Designing a minibinder against bacterial glutamyl-tRNA amidotransferase

Target sequence: MALEDRLVEEMKQAMKSSDKLRLSTIRMIRTAVKNKEIEQRKPLDDEGIIRVIQGMVRKSEESVEQFKAGGRMDLVEKETKEIETMKSYLPQPLSREEVLKVIDQTIEETQATSLKDLGKVMKSLMPKLGGKVDGALVNQWVKERLSP

Starting binder sequence: SEQLREWLRQAVEDAADYIERERRHFRFAIRRPRDSGEFNPGTLRRIARAFAGEIFAYALVMAEDIEIIIKELR

Predicted starting complex, target first:
């Protein structure tokens, strides 16, 4: 199912279930997509929509920091839930098992035996993952694998 | 129907929230002189167009949503 179709279908379901936050968040996503399509004068494919959503997440994360500084924790809560909804439309490219397999292979290839070798392992590992997984999470898993 | 009436009520509130969010971004964009940057009339014009563009796109999406929802609840 194309991402645009999924957004429309989930908008309908959010309306039927009275999920106000999801409904308004989906409308914001579709607005940002529409604006981009107008600028480039052609439809976005799934990759284009994903890039729009990623930009929206970054913008919303900045807003969260501004609201915290202003003491507006009500807006922080709302924005954080919107961010969670936006992220649910982004791909999850690799499973934990797939990543751990690559980690173990890389540890063997680099002959890593301890946390002293963490940097060496990460340097070799990250190009293999191609940004398909959170680097902080990968770092944590490598640390766990190298720890006694 | 009552469901359509409630959707319309919510859509109006959502539009107000969206406009306020974009207005907040616009205010921040025009208030920020930078040590490393200059703020000129060309930049102000671009910021104003971006704001208007977001509002225009929102209106188009709302119109599309209205048609979809009417069809769904028919």
């Amino acid at each position: 199912m194309a991402l645009e179709d999924r957004l429309v279908e989930e908008m309908k379901q959010a309306m039927k279930s009275s999920d106000k936050l999801r409904l308004s968040t989906i409308r914001m996503i579709r607005t940002a997509v529409k604006n981009k399509e107008i600028e480039q004068r052609k439809p976005l494919d799934d990759e284009g929509i994903i890039r729009v959503i990623q930009g929206m997440v970054r913008k919303s994360e900045e807003s969260v920091e501004q609201f915290k500084a202003g003491g507006r924790m009500d807006l922080v809560e709302k924005e954080t839930k919107e961010i969670e909804t936006m992220k649910s439309y982004l791909p999850q490219p690799l499973s934990r098992e797939e990543v751990l397999k690559v980690i173990d292979q890389t540890i063997e290839e680099t002959q890593a035996t301890s946390l002293k070798d963490l940097g060496k392992v990460m340097k070799s590992l990250m190009p293999k993952l191609g940004g398909k997984v959170d680097g902080a999470l990968v770092n944590q898993w490598v640390k766990e694998r190298l720890s006694p | 129907s009552e469901q359509l009436r409630e959707w319309l009520r919510q859509a109006v509130e959502d539009a107000a929230d969206y406009i306020e969010r974009e207005r907040r971004h616009f205010r921040f964009a025009i208030r920020r002189p930078r040590d490393s940057g200059e703020f000129n009339p060309g930049t102000l014009r671009r910021i104003a167009r971006a704001f208007a563009g977001e509002i225009f796109a929102y209106a188009l999406v709302m119109a599309e949503d209205i048609e979809i929802i009417i069809k769904e609840l028919r």

Every structure and effect described here comes from a computer prediction, and none has been measured.

Does Q10M+L73F hurt binding, with the starting binder as our baseline? Prediction: No, binding is essentially unchanged. On the binder's first helix, Gln10 lies against the target's Lys20, while methionine reaches Met15 instead. At the end of the second helix, Phe73 keeps leucine's contact with Met15 and adds Lys16. These greasier side chains bring no net gain, so the baseline stays.

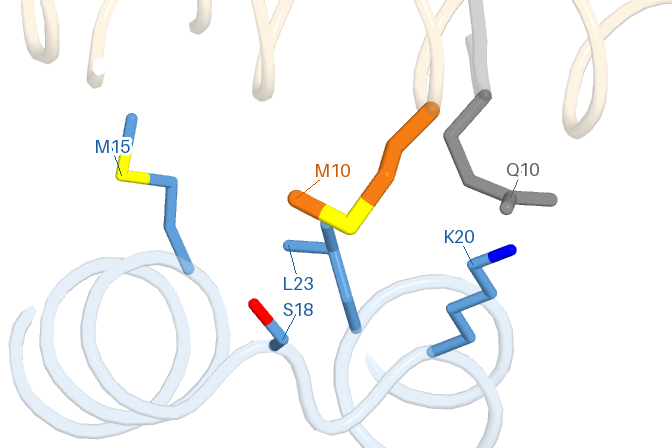
Q10M near the target's Met15 and Lys20, with the old side chain gray, the new one orange and target residues blue. In every panel, a dashed line is a polar contact in that particular model; the text follows the consensus of the predictions, so the two can differ.

Relative to the baseline, would Y58H be expected to raise or lower binding? Prediction: Lower it, most likely. Tyr58, on the binder's second helix, spans the target's Arg27 and Thr31. The smaller histidine hydrogen-bonds to Thr31 but leaves Arg27, and the binder's Ile68 loses the target's Val8. In this setting, the new bond and small gains elsewhere seem not to repay the lost packing. We keep tyrosine.

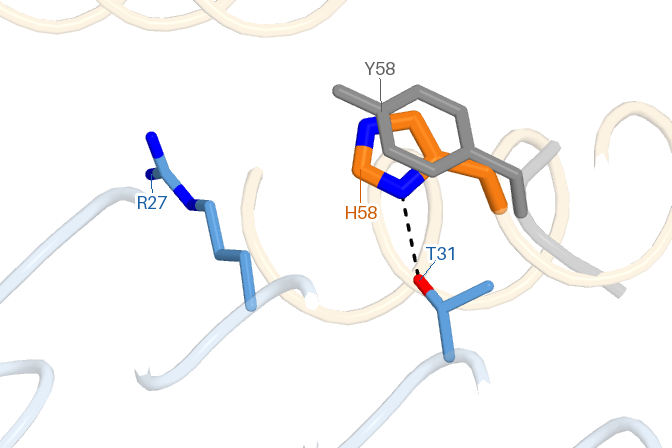
Y58H beside the target's Arg27 and Thr31.

Assume R21H+L73I were introduced. Is binding predicted to drop? Prediction: Yes, it drops. Arg21, on the binder's first helix, forms salt bridges with the target's Glu79 and Glu82. Histidine, shorter and mostly uncharged, keeps only the contact with Met28, while Ile73 lets go of the target's Met15. Lost charge pairing is a plausible cause, though the edits are not tested separately. Neither is kept.

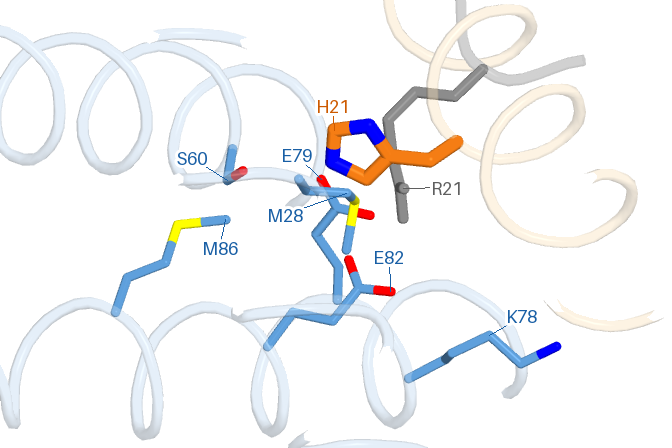
R21H with the target's Met28, Glu79 and Glu82.

Does W7N+R21F+Y58W hurt binding? Prediction: Yes, badly. The model cannot place this design reliably, so only the old contacts can guide us. The edits remove the large ring of binder Trp7 from the target's Met15, take away the charge facing Glu79 and Glu82, and put a bulkier ring by Arg27 and Thr31. Any of these could contribute, and the baseline stands.

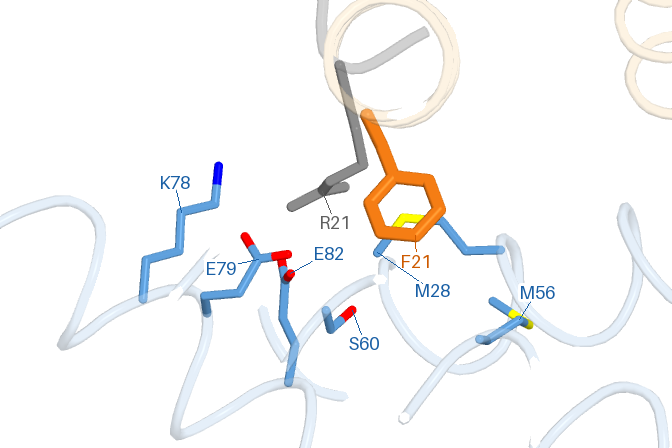
R21F with the target's Met28, Glu79 and Glu82.

Would H25D be expected to raise or lower binding against the baseline? Prediction: Neither; it likely stays level. His25, on the binder's first helix, rests against the target's Lys59, and aspartate replaces that contact with a salt bridge. An exposed charge pair often earns little, because both partners must give up water to form it. His25 remains.

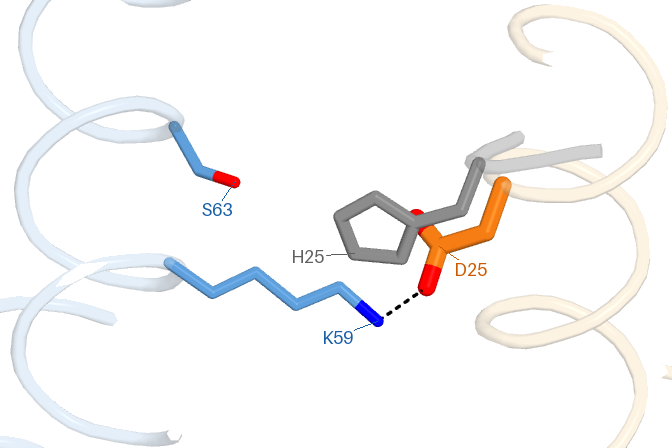
H25D near the target's Lys59 and Ser63.

Suppose we introduce D14Y+E54Y+L60E. Is binding predicted to drop? Prediction: Yes, sharply. No dependable arrangement of the complex emerges. In the baseline, binder Asp14 pairs with the target's Arg27, Glu54 hydrogen-bonds to Asn35, and Leu60 lies along Lys34. Large rings replacing two acids could crowd the interface, and glutamate is a poorer packing partner than leucine, but we cannot assign the blame. All three edits are discarded.

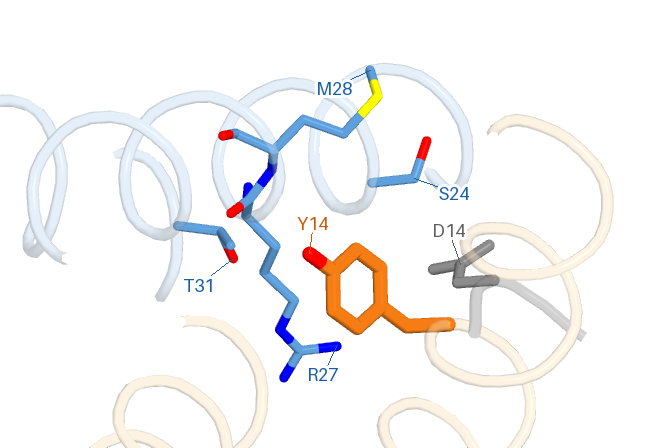
D14Y among the target's Ser24, Arg27, Met28 and Thr31.

Does A11L hurt binding? Prediction: No, it helps. Ala11, on the binder's first helix, makes no lasting contact, whereas leucine reaches the target's Arg27. Arginine has a stretch of hydrocarbon below its charged tip, which can suit a nonpolar neighbor. The binder's Tyr58 and Met62 give up their contacts with Arg27, so leucine appears to take over that job, while Trp7 gains the target's Lys16. This design becomes the baseline.

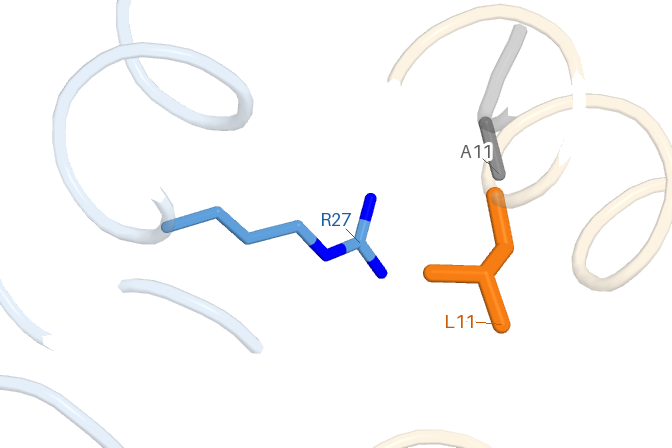
A11L beside the target's Arg27.

Compared with this baseline, should R21K+E54A raise or lower binding? Prediction: Raise it, most likely. Binder Lys21 preserves the salt bridges to the target's Glu79 and Glu82 and the contact with Met28, though arginine's hydrogen bond to Ser60 goes. Ala54 gives up a hydrogen bond to the target's Asn35 and only grazes that area, while binder His25 gains one to Lys59. The contacts do not clearly explain the gain or tell us which edit supplies it. Both are carried forward.

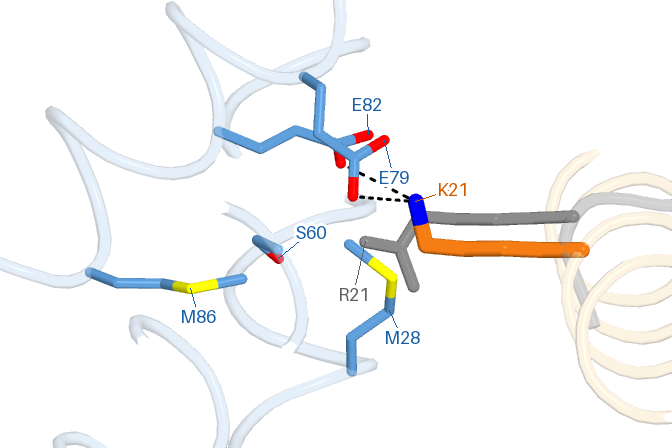
R21K with the target's Met28, Ser60, Glu79 and Glu82.

Assume M62L were introduced. Is binding predicted to drop? Prediction: Yes, it falls. Met62, on the binder's second helix, now has no persistent target contact, and leucine merely brushes the target's Arg27. Yet binder Asp14 loses its packing against Arg27, and Trp7 loses the target's Lys16. Perhaps the branched side chain unsettles neighbors that flexible methionine accommodates. We keep Met62.

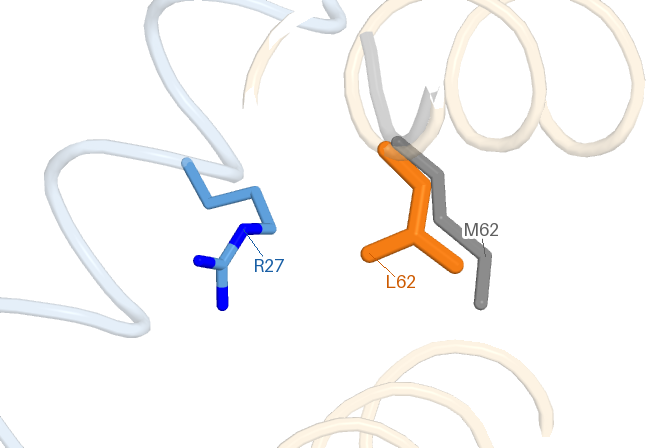
M62L near the target's Arg27.

Does R24Y+G53S+L73F hurt binding? Prediction: No, it is about the same. Binder Tyr24 settles against the target's Phe67, which arginine only skims here, and Ser53 adds a hydrogen bond to Asn35. Position 73 stays off the target with either side chain, and binder Lys21 loses its contact with Met28. Small gains and losses may cancel, and the baseline is unchanged.

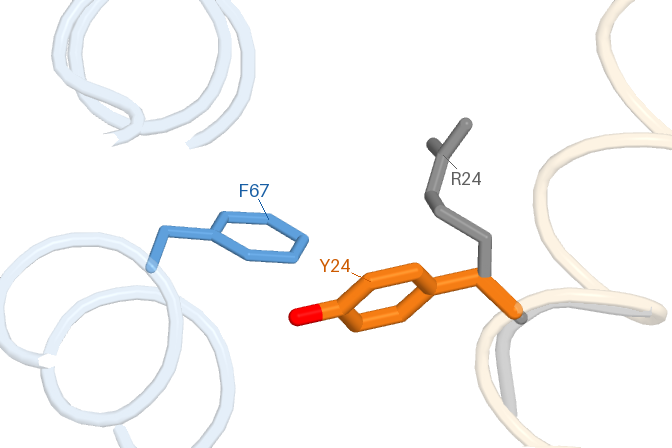
R24Y beside the target's Phe67.

Relative to the baseline, would A57M be expected to raise or lower binding? Prediction: Lower it, and by a lot. Ala57, on the binder's second helix, sits against the target's Lys34 and Asn35. Methionine keeps both and adds Ile38, but contacts shift along the other helix: Asp14 loses packing with the target's Arg27, Tyr18 leaves Thr31, and His25 loses its hydrogen bond to Lys59. Despite new contacts elsewhere, the long side chain probably wedges the binder out of its fit. Alanine stays.

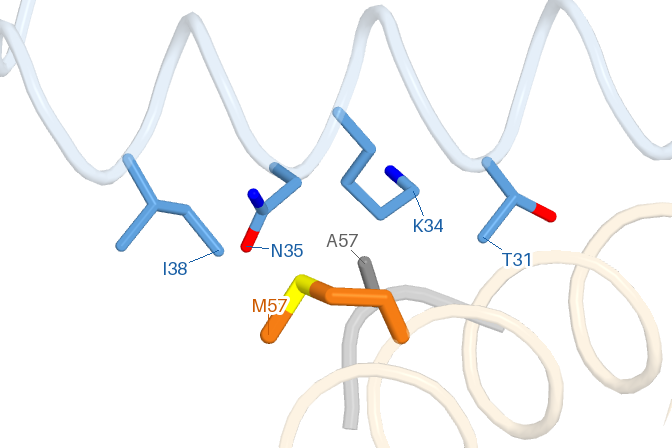
A57M among the target's Thr31, Lys34, Asn35 and Ile38.

Now take I47H+G53S+Y58H. Is binding predicted to drop? Prediction: No, it rises. Binder Ser53 hydrogen-bonds to the target's Asn35 and His58 to Thr31, while position 47 has no stable target contact before or after. Recall that Y58H alone was unfavorable when tyrosine still touched Arg27. With Leu11 now covering that residue, histidine may add its bond at little cost. That is an inference, since no edit is isolated on this baseline. All three enter the new baseline.

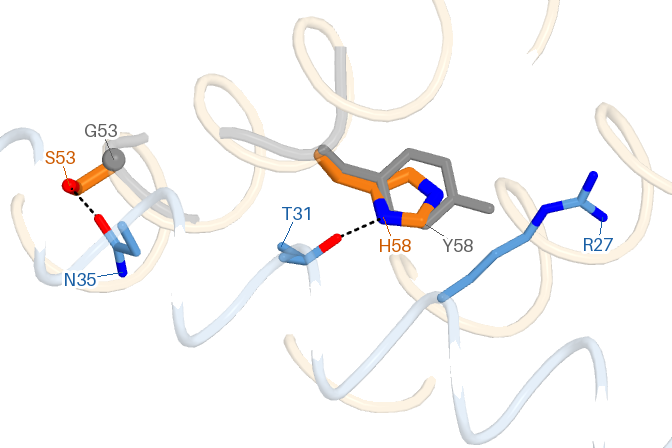
Y58H and G53S with the target's Arg27, Thr31 and Asn35.

Does W7N+R24Y+H25Q hurt binding? Prediction: Yes, it weakens it. Binder Trp7 covers the target's Met15 and Lys16 and hydrogen-bonds to the Met15 backbone, whereas asparagine hardly reaches Met15. Tyr24 fails to hold Phe67 this time, and Gln25 trades Lys59 for a hydrogen bond to Ser63. Losing tryptophan's broad surface is a reasonable suspect, though the other edits may share the cost. None is retained.

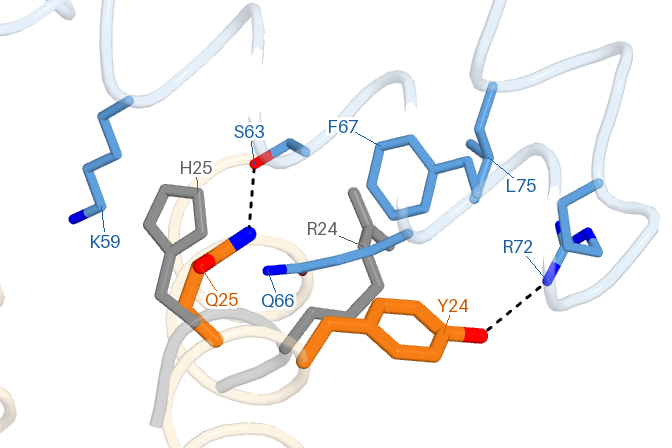
H25Q and R24Y near the target's Lys59, Ser63 and Phe67.

Would Y18Q be expected to raise or lower binding against the baseline? Prediction: Lower it, most likely. Tyr18, in the middle of the binder's first helix, lies across the target's Met28 and Thr31. Glutamine keeps only Met28, and binder Arg24 also slips off the target's Phe67. A broad ring seems to fill this spot better than a slim polar chain, so Tyr18 stays.

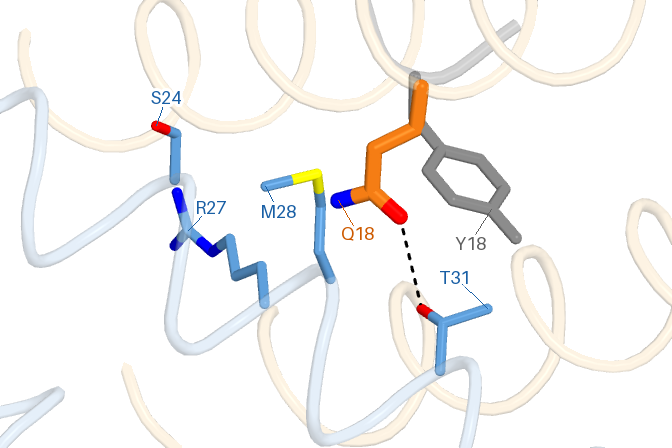
Y18Q with the target's Met28 and Thr31.

Assume H25Q were introduced alone. Is binding predicted to drop? Prediction: No, it holds level. Binder Gln25 still leans on the target's Lys59, although histidine's hydrogen bond is gone. Together with the aspartate result, this suggests a tolerant position, and it points toward W7N or R24Y in the earlier combined loss. The baseline keeps His25.

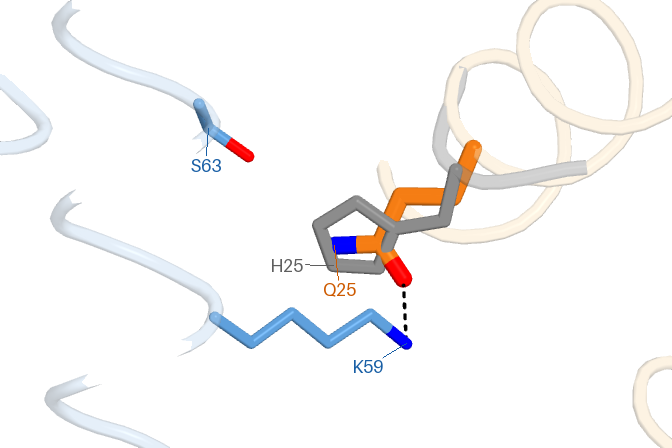
H25Q near the target's Lys59 and Ser63.

Does D14Q+L60M+E72R hurt binding? Prediction: No, there is little change. Binder Gln14 replaces the salt bridge to the target's Arg27 with a hydrogen bond, and also bonds to the Lys20 backbone. Met60 keeps Lys34 and adds Ile38. Arg72 abandons glutamate's salt bridges with Lys12 and Lys16, as we might expect of like charges, and binder Trp7 loses part of its hold. The new contacts may offset these losses, and the edits are not adopted.

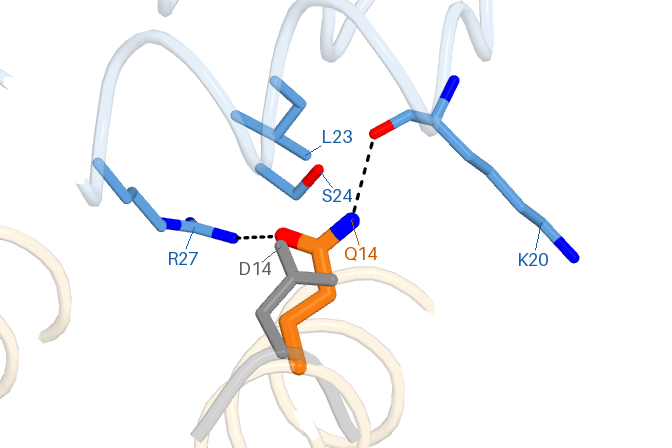
D14Q with the target's Lys20, Leu23, Ser24 and Arg27.

The best design overall therefore carries A11L+R21K+I47H+G53S+E54A+Y58H. It is predicted to bind far better than the starting binder, with a confidently modelled interface.

Final binder sequence: SEQLREWLRQLVEDAADYIEKERRHFRFAIRRPRDSGEFNPGTLRRHARAFASAIFAHALVMAEDIEIIIKELR

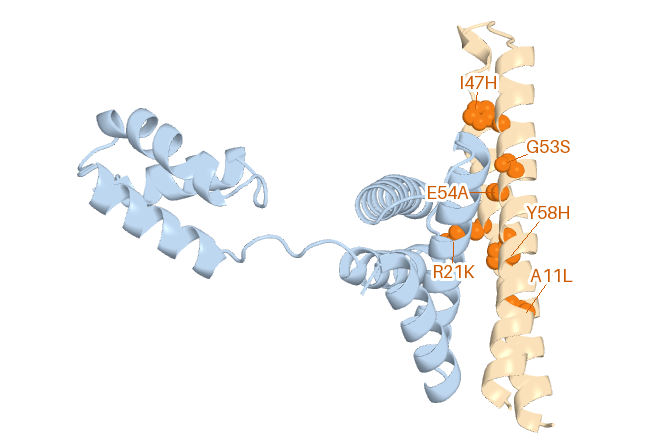
The final complex, with the target pale blue, the binder pale orange and the side chains that differ from the start as orange spheres.

What, then, does this target want? The predictions favor two helices that combine close packing with complementary charge. On the binder's first helix, they favor leucine at 11 against the target's Arg27, an aromatic ring at 18 over Met28 and Thr31, and a long positive side chain at 21 for Glu79 and Glu82. Trp7 over Met15 also looks worth keeping, though it is only ever changed alongside other residues. Position 25 accepts several polar side chains.

On the binder's second helix, the predictions favor a small residue at 57 and methionine over leucine at 62. With Leu11 present, they favor Ser53 and His58 as hydrogen-bond partners for the target's Asn35 and Thr31, in a design that also has His47 and Ala54. Binder Asp14, Glu64 and Asp65 meet the target's positive patch of Arg27, Arg30 and Lys34, and Glu72 meets Lys12 and Lys16, although Asp14 and Glu72 can be replaced in one combination without a predicted net loss. Binder Phe28, Phe56, Leu60, Val61, Ile68 and Ile69 supply further nonpolar contact, largely untested here.

The predictions argue against bulk at 57, trading the ring at 18 for glutamine, and shrinking 58 while it still covers Arg27. Combinations that remove the charge at 21 or the tryptophan at 7, or put tyrosines at 14 and 54 with glutamate at 60, also fare poorly. Above all, they favor an added contact only when the surrounding fit survives it.